# Side-chain replacements in a minibinder against an acyl carrier protein

Target, an acyl carrier protein from Actinomycetota: MTPPTIDDIRRRIAAILDIPEERAASEVELGDLVADSFRLVEMAIQIQDDYDVMFGQQDVAQLRTVGDLAELVHSRLSP

Starting binder: SSEEEVERLAEAFAFVLRALGGYPEEEVERKVKRFRELADKGDKFKAYLYMVVEIQEIERRLEEERRRRQ

Co-folded model of the target and the binder:
């Protein structure tokens, strides 16, 4: 069984938000994905649950893009 | 309406930090100021996520405290 890749996580982000994958390219700013900031927060919470990861305050401070979030999650995956 | 939403959340955040978090007032003011600063920069996603993550940490700490006392 293979751990999810960074790209798997990126695709999951798009799926949760119900947007095409090409709108969630790694360089896209998270704040530009959808207009409703609450949808973005709900997505982040769902991602924590999906991958069994927890974010801290320093993690939030460094998040800007889709790629940042996917890499953060990937780095925290359980074995 | 957007500014009113942010202020309502800031007040709720302050309440949770005091009542459940047990933070001294100076820390409450500092964390709420950080929330407002993020929201003022137009980064409502980061502001709201910052608040959620702080509350999650408080909840985790309270759950651990409860387990230890049982």
């Amino acid at each position: 069984m293979t751990p999810p890749t960074i790209d798997d996580i990126r695709r999951r982000i798009a799926a949760i938000l119900d947007i095409p994958e090409e709108r969630a390219a790694s360089e896209v700013e998270l704040g530009d994905l959808v207009a409703d900031s609450f949808r973005l927060v709900e997505m982040a919470i769902q991602i924590q649950d999906d991958y069994d990861v927890m974010f801290g305050q320093q993690d939030v401070a460094q998040l800007r893009t889709v790629g940042d979030l996917a890499e953060l999650v990937h780095s925290r995956l359980s074995p | 309406s957007s500014e009113e939403e942010v202020e309502r959340l800031a007040e709720a955040f302050a309440f949770v930090l005091r009542a459940l978090g047990g933070y001294p007032e100076e820390e409450v003011e500092r964390k709420v100021k950080r929330f407002r600063e993020l929201a003022d920069k137009g980064d409502k996603f980061k502001a709201y996520l910052y608040m959620v993550v702080e509350i999650q940490e408080i909840e985790r700490r309270l759950e651990e405290e409860r387990r230890r006392r049982q």

All structures and binding outcomes here were computed, and none was measured in an assay.

## 1. K41I and K44A

In the starting binder, the first reference, K41 had no lasting target contact and K44 grazed target S37. In the K41I/K44A variant, the binder's predicted hold was weaker. I41 and A44 behaved like the lysines they replaced, so the contacts did not explain the loss.

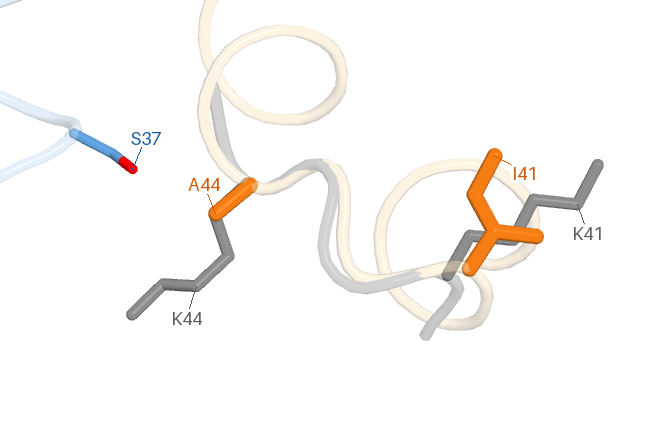
K44A and K41I near target S37, with old side chains gray, new ones orange and target residues blue. These views use one predicted model apiece and draw its polar contacts as dashes; the text counts only contacts that most of the models share.

## 2. R34Y and F45A

Binder R34 brushed target A61, while F45 rested against target L30, L40 and V41. This pair greatly weakened predicted binding. No reliable pose emerged. Alanine probably left that hydrophobic patch uncovered, although R34Y may have contributed.

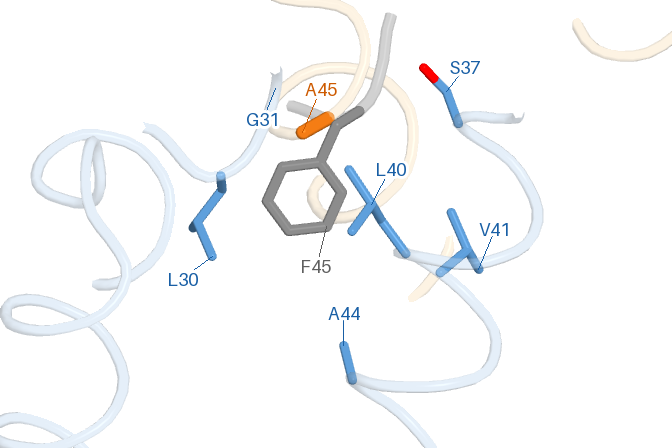
F45A among target L30, L40 and V41.

## 3. K44A and L62E

Binder K44 lay at the edge of target S37, and L62 had no stable partner. The mutant's modelled binding was roughly preserved. A44 still grazed S37, and E62 found no partner. Binder V53 lost contact with target G56 and binder E54 with target Q57, apparently at little cost.

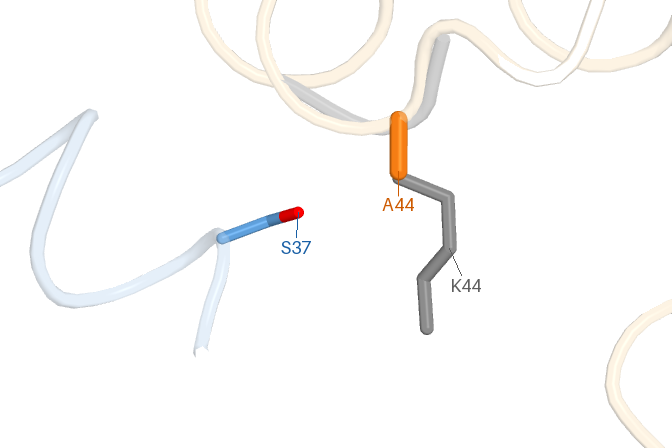
K44A beside target S37.

## 4. R30E and K44L

Binder R30 did not engage the target, and K44 only skimmed target S37. Binding was computed for R30E/K44L, which neither clearly helped nor hurt. The new residues repeated that pattern, while binder K46 gained packing against target L63. The reference stayed.

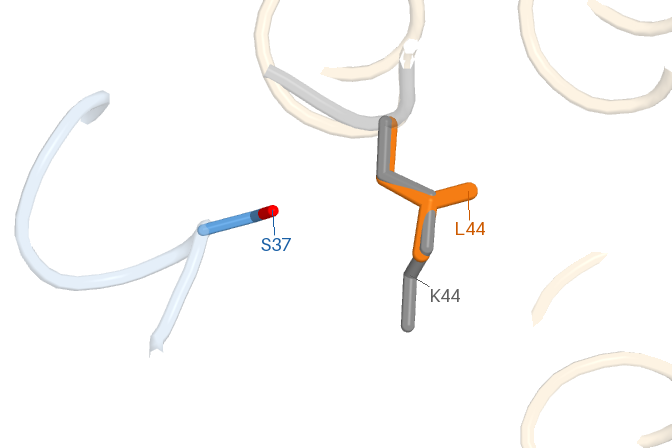
K44L beside target S37.

## 5. K44R

This replacement exchanged the binder lysine skirting target S37 for another positive residue. Relative to the reference, the predicted interaction was about the same. Arginine made equally marginal contact, suggesting that charge here had little to work with.

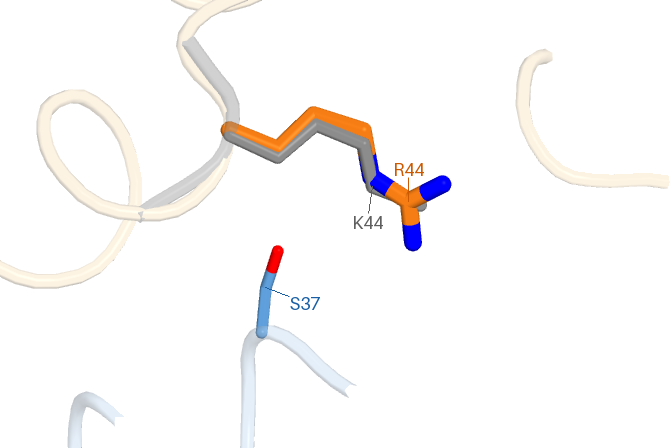
K44R beside target S37.

## 6. F45I and Q56V

Binder F45 covered target L30, L40 and V41, and binder Q56 hydrogen-bonded to target Q48. In this variant, the computed hold was far weaker. The binder could not be placed with confidence. Isoleucine lacks the broad ring and valine cannot form a side-chain hydrogen bond, so either could have been responsible.

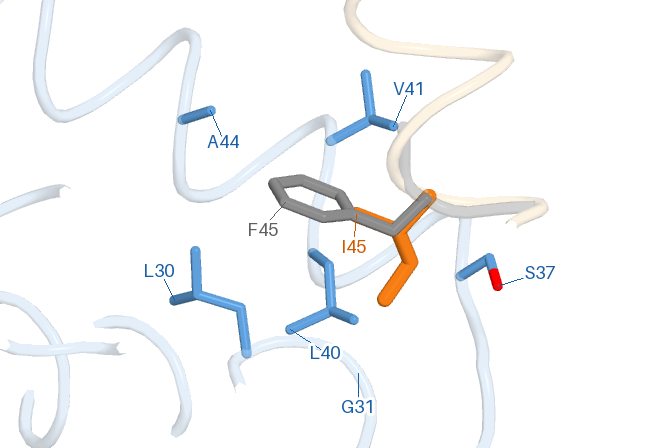
F45I near target L30, L40 and V41, with the variant laid onto the reference pose.

## 7. K33R and E64A

Neither binder K33, in helix 2, nor E64, in helix 3, held a consistent target contact. Together, the replacements strengthened predicted binding, and this mutant became the reference. Both positions remained unengaged. Binder K46 gained packing against target L63, but it had done so without benefit in mutant 4, leaving the improvement unexplained.

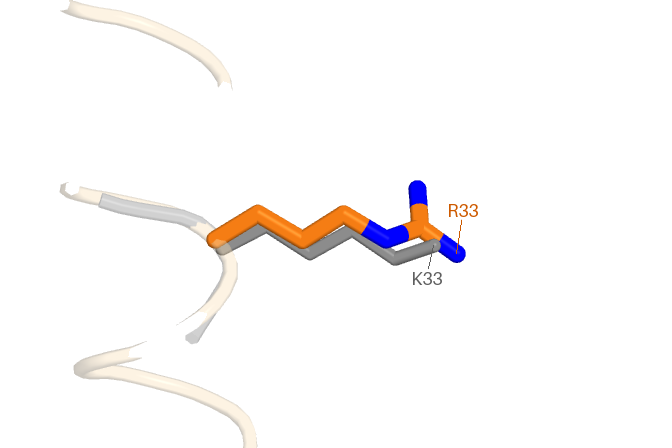
K33R, with no target residue close enough to be drawn.

## 8. V53W

Binder V53 nestled against target F55, G56 and V60. Modelled binding of V53W was sharply diminished. No dependable pose was found. Valine sat close to the target's loop, where tryptophan's double ring probably had no room.

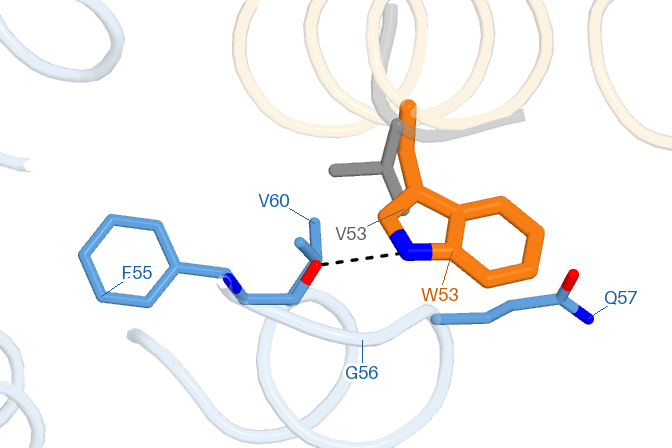
V53W against target F55, G56, Q57 and V60.

## 9. Y48L

Binder Y48 leaned on target S37 and F38. Binding was computed for Y48L, which helped, so it joined K33R and E64A in the reference. Leucine kept both partners and also reached target V41. Binder K44 settled against S37, while binder E5 loosened from F38. A branched aliphatic side chain seemed to fit this helical surface better than a flat ring.

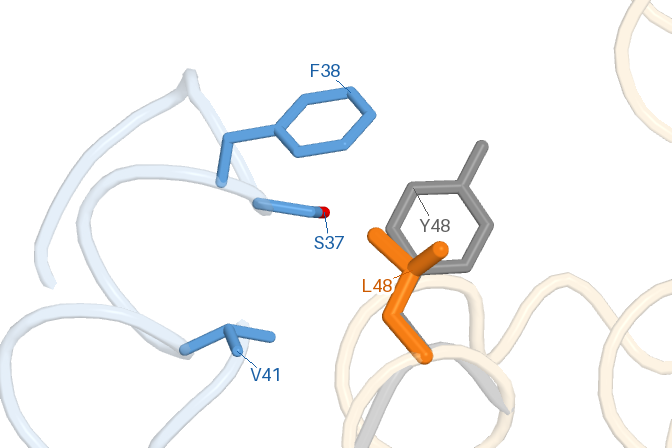
Y48L beside target S37, F38 and V41.

## 10. K46R and E54R

Binder K46 lay against target V60 and L63 and hydrogen-bonded to the backbone of target A61 and L63. Binder E54 only brushed target Q57. Relative to the reference, the pair made the predicted interaction weaker. R54 packed against Q57, but R46 retained only V60. Lysine's compact amino group may have suited the backbone carbonyls better than arginine's broad tip, although E54R was not tested separately.

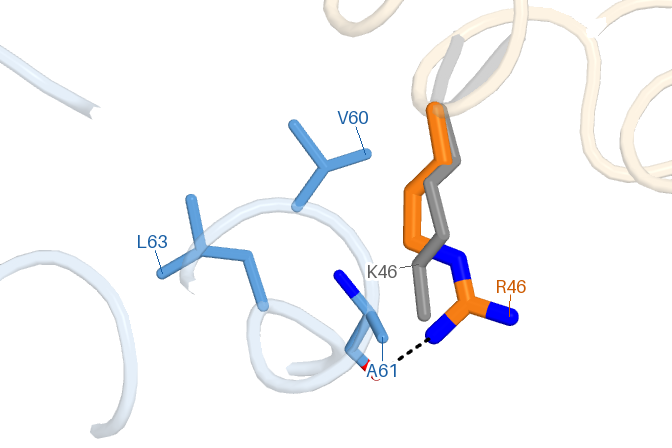
K46R near target V60, A61 and L63.

## 11. L48F and L49V

Binder L48 contacted target S37, F38 and V41, and L49 contacted target V60. In the double variant, the modelled hold was much weaker. Its placement was uncertain. A rigid ring at 48 may have fitted poorly, and valine, shorter and less favorable in helices, may have loosened the packing at 49.

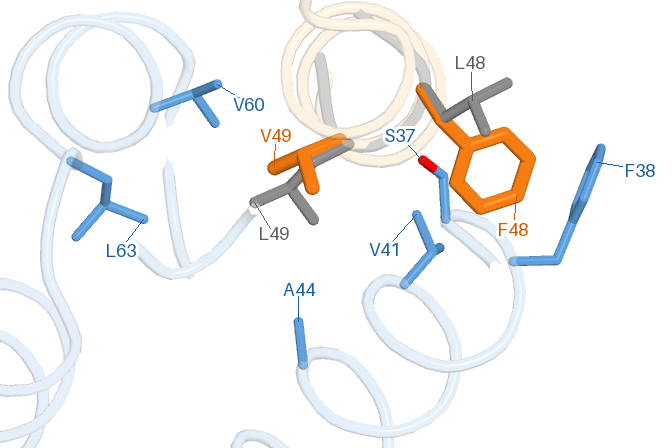
L48F and L49V near target S37, F38, V41 and V60, with the variant laid onto the reference pose.

## 12. Q56N

Binder Q56 hydrogen-bonded to target Q48 and rested on target M54. Shortening it to asparagine greatly weakened predicted binding. N56 kept both contacts and added a hydrogen bond to the backbone of target F55, but the pose shifted. Binder F45 left target L40 and V41, and binder K46 lost its bond to target L63. Binder E5 met target S37 but also approached the like-charged target D36. The shorter side chain apparently kept its partners at the expense of the wider interface.

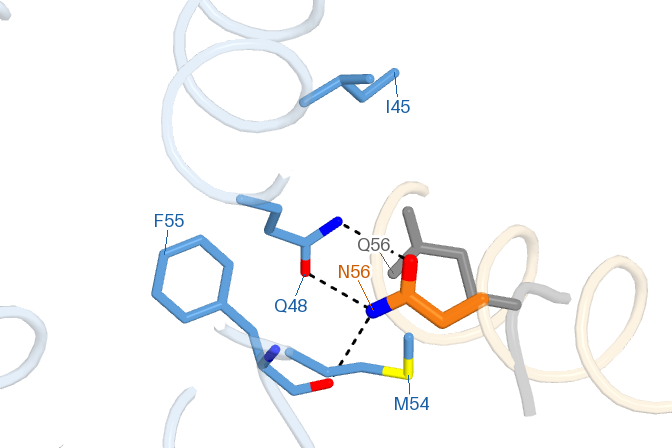
Q56N among target I45, Q48, M54 and F55.

## 13. F45Y

This replacement added a hydroxyl to the binder ring covering target L30, L40 and V41. The mutant's computed binding was severely diminished. No convincing pose remained. The extra polar group was probably hard to accommodate in a snug hydrophobic site.

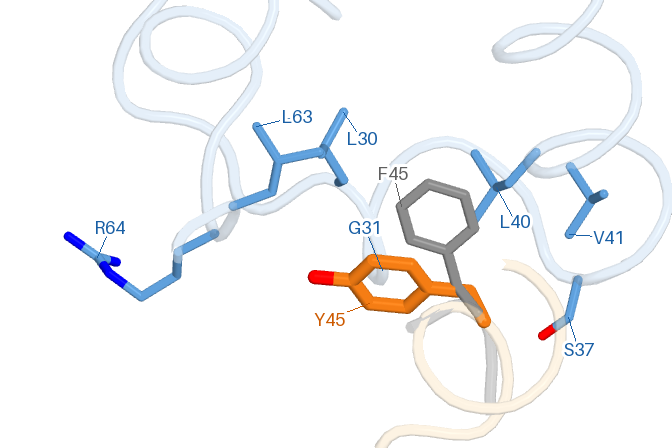
F45Y near target L30, L40, V41, L63 and R64.

## 14. E5G and K46A

Binder E5 grazed target F38, while K46 packed against target V60 and L63 and bonded to the target backbone at A61 and L63. Binding was computed for E5G/K46A, which hurt badly. The complex had no trustworthy arrangement. Losing lysine's hydrogen bonds was a plausible cause, though glycine could also have destabilized the binder's first helix.

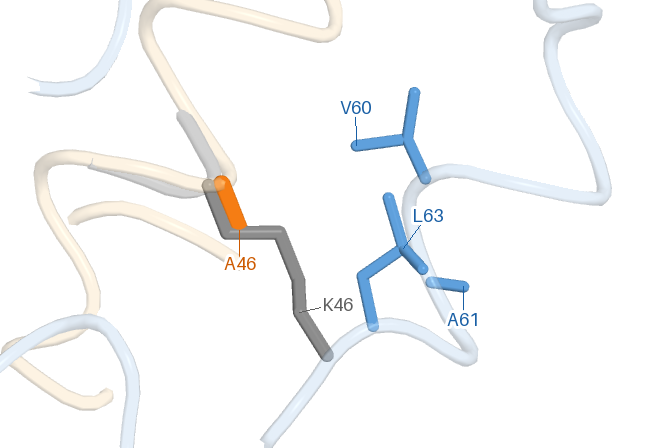
K46A near target V60, A61 and L63.

## 15. L49E

Binder L49 made hydrophobic contact with target V60. Relative to the reference, L49E made the predicted interaction far weaker. The binder adopted a different pose, in which E49 had no lasting partner. Burying a carboxylate against nonpolar residues was probably too costly.

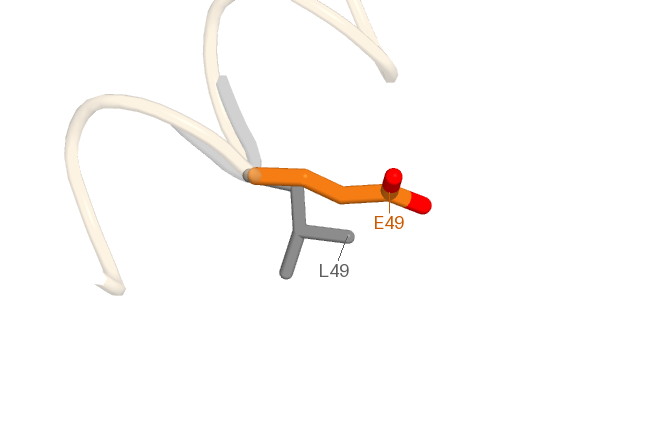
L49E, with the old binder laid onto the new pose and no target residue close enough to be drawn.

## 16. F45M and Y50F

Binder F45 sat on target L30, L40 and V41, and Y50 lay against target Q57. In this variant, the modelled hold was greatly reduced. The pose was unresolved. Flexible methionine may have been a poor substitute for the ring, but the loss of the tyrosine hydroxyl could not be ruled out as a cause.

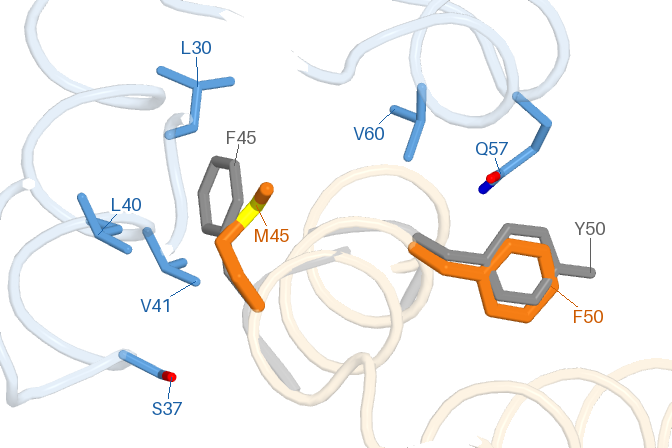
F45M and Y50F near target L30, L40, V41 and Q57.

## 17. K31H and K44L

Binder K31 had no regular target partner, and K44 now packed against target S37. These replacements strengthened predicted binding, and both entered the reference. H31 remained unengaged, and L44 kept the S37 contact. New hydrogen bonds involving backbone atoms linked binder F45 to target S37, binder K46 to target V60, and binder Y50 to target Q57.

The helix seemed to seat more closely. Neither replacement could be credited alone, and K44L had brought no gain alongside R30E, before Y48L was in place.

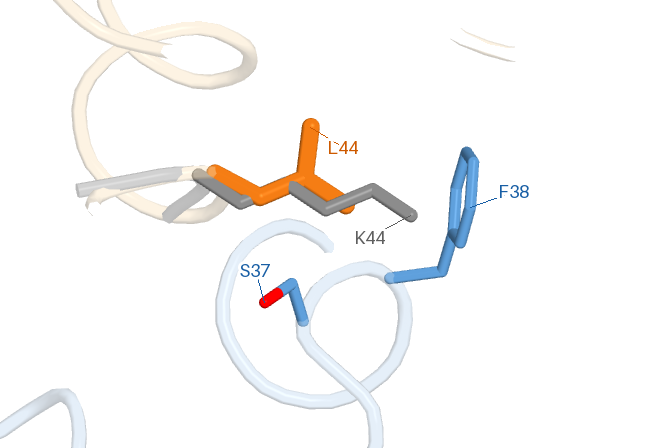
K44L beside target S37 and F38.

## 18. L48F

Binder L48 spanned target S37, F38 and V41. Computed binding of the L48F mutant was greatly diminished. Like the original tyrosine, phenylalanine missed V41. Binder L49 gained target A44, but binder L44 and F45 lost their links to S37, and binder K46 its bond to target V60. The ring probably disturbed the helix's seating, which could also account for mutant 11 without any contribution from L49V.

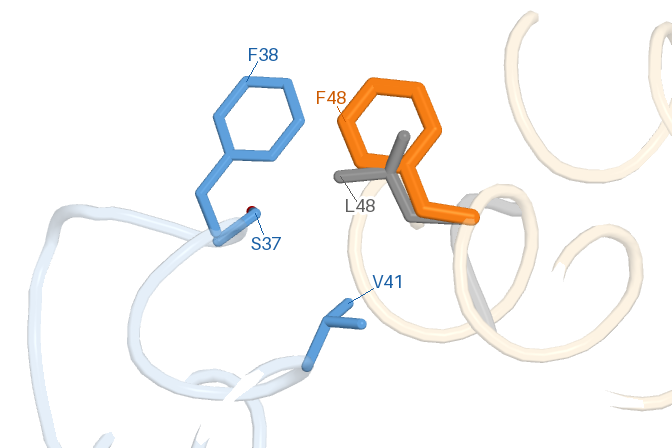
L48F beside target S37, F38 and V41.

## What the target wants from a binder

The best design was mutant 17, carrying K31H, K33R, K44L, Y48L and E64A. Its predicted binding was far better than the starting binder's, with a confidently modelled interface.

Final binder: SSEEEVERLAEAFAFVLRALGGYPEEEVERHVRRFRELADKGDLFKALLYMVVEIQEIERRLEAERRRRQ

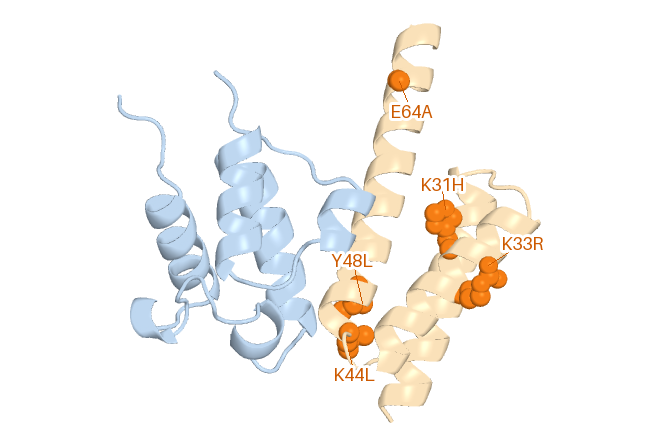
The final complex, with the target pale blue, the binder pale orange and side chains that differ from the start as orange spheres.

The predictions favored closely fitted hydrophobic side chains along binder helix 3. They preferred phenylalanine at 45 over target L30, L40 and V41, leucine at 48 reaching target V41, leucine at 49 on target V60, and a small valine at 53 against the target's F55–G56 loop. Binder V52 covered target I45 but was never varied.

Around that core, they favored lysine at binder 46 for the backbone of target V60, A61 and L63, and glutamine at 56 for the reach to target Q48. Binder Y50 and E54 engaged target Q57, and binder R60 rested on target M54, though none was tested alone. Binder position 44 appeared tolerant, and the retained replacements at 31, 33 and 64 had no direct contact role.

The predictions argued against a hydroxyl on the ring at binder 45, aromatic rings at 48, negative charge at 49, great bulk at 53 and a shorter amide at 56. Every mutant that replaced F45 or K46 also fared worse, although most carried a second replacement.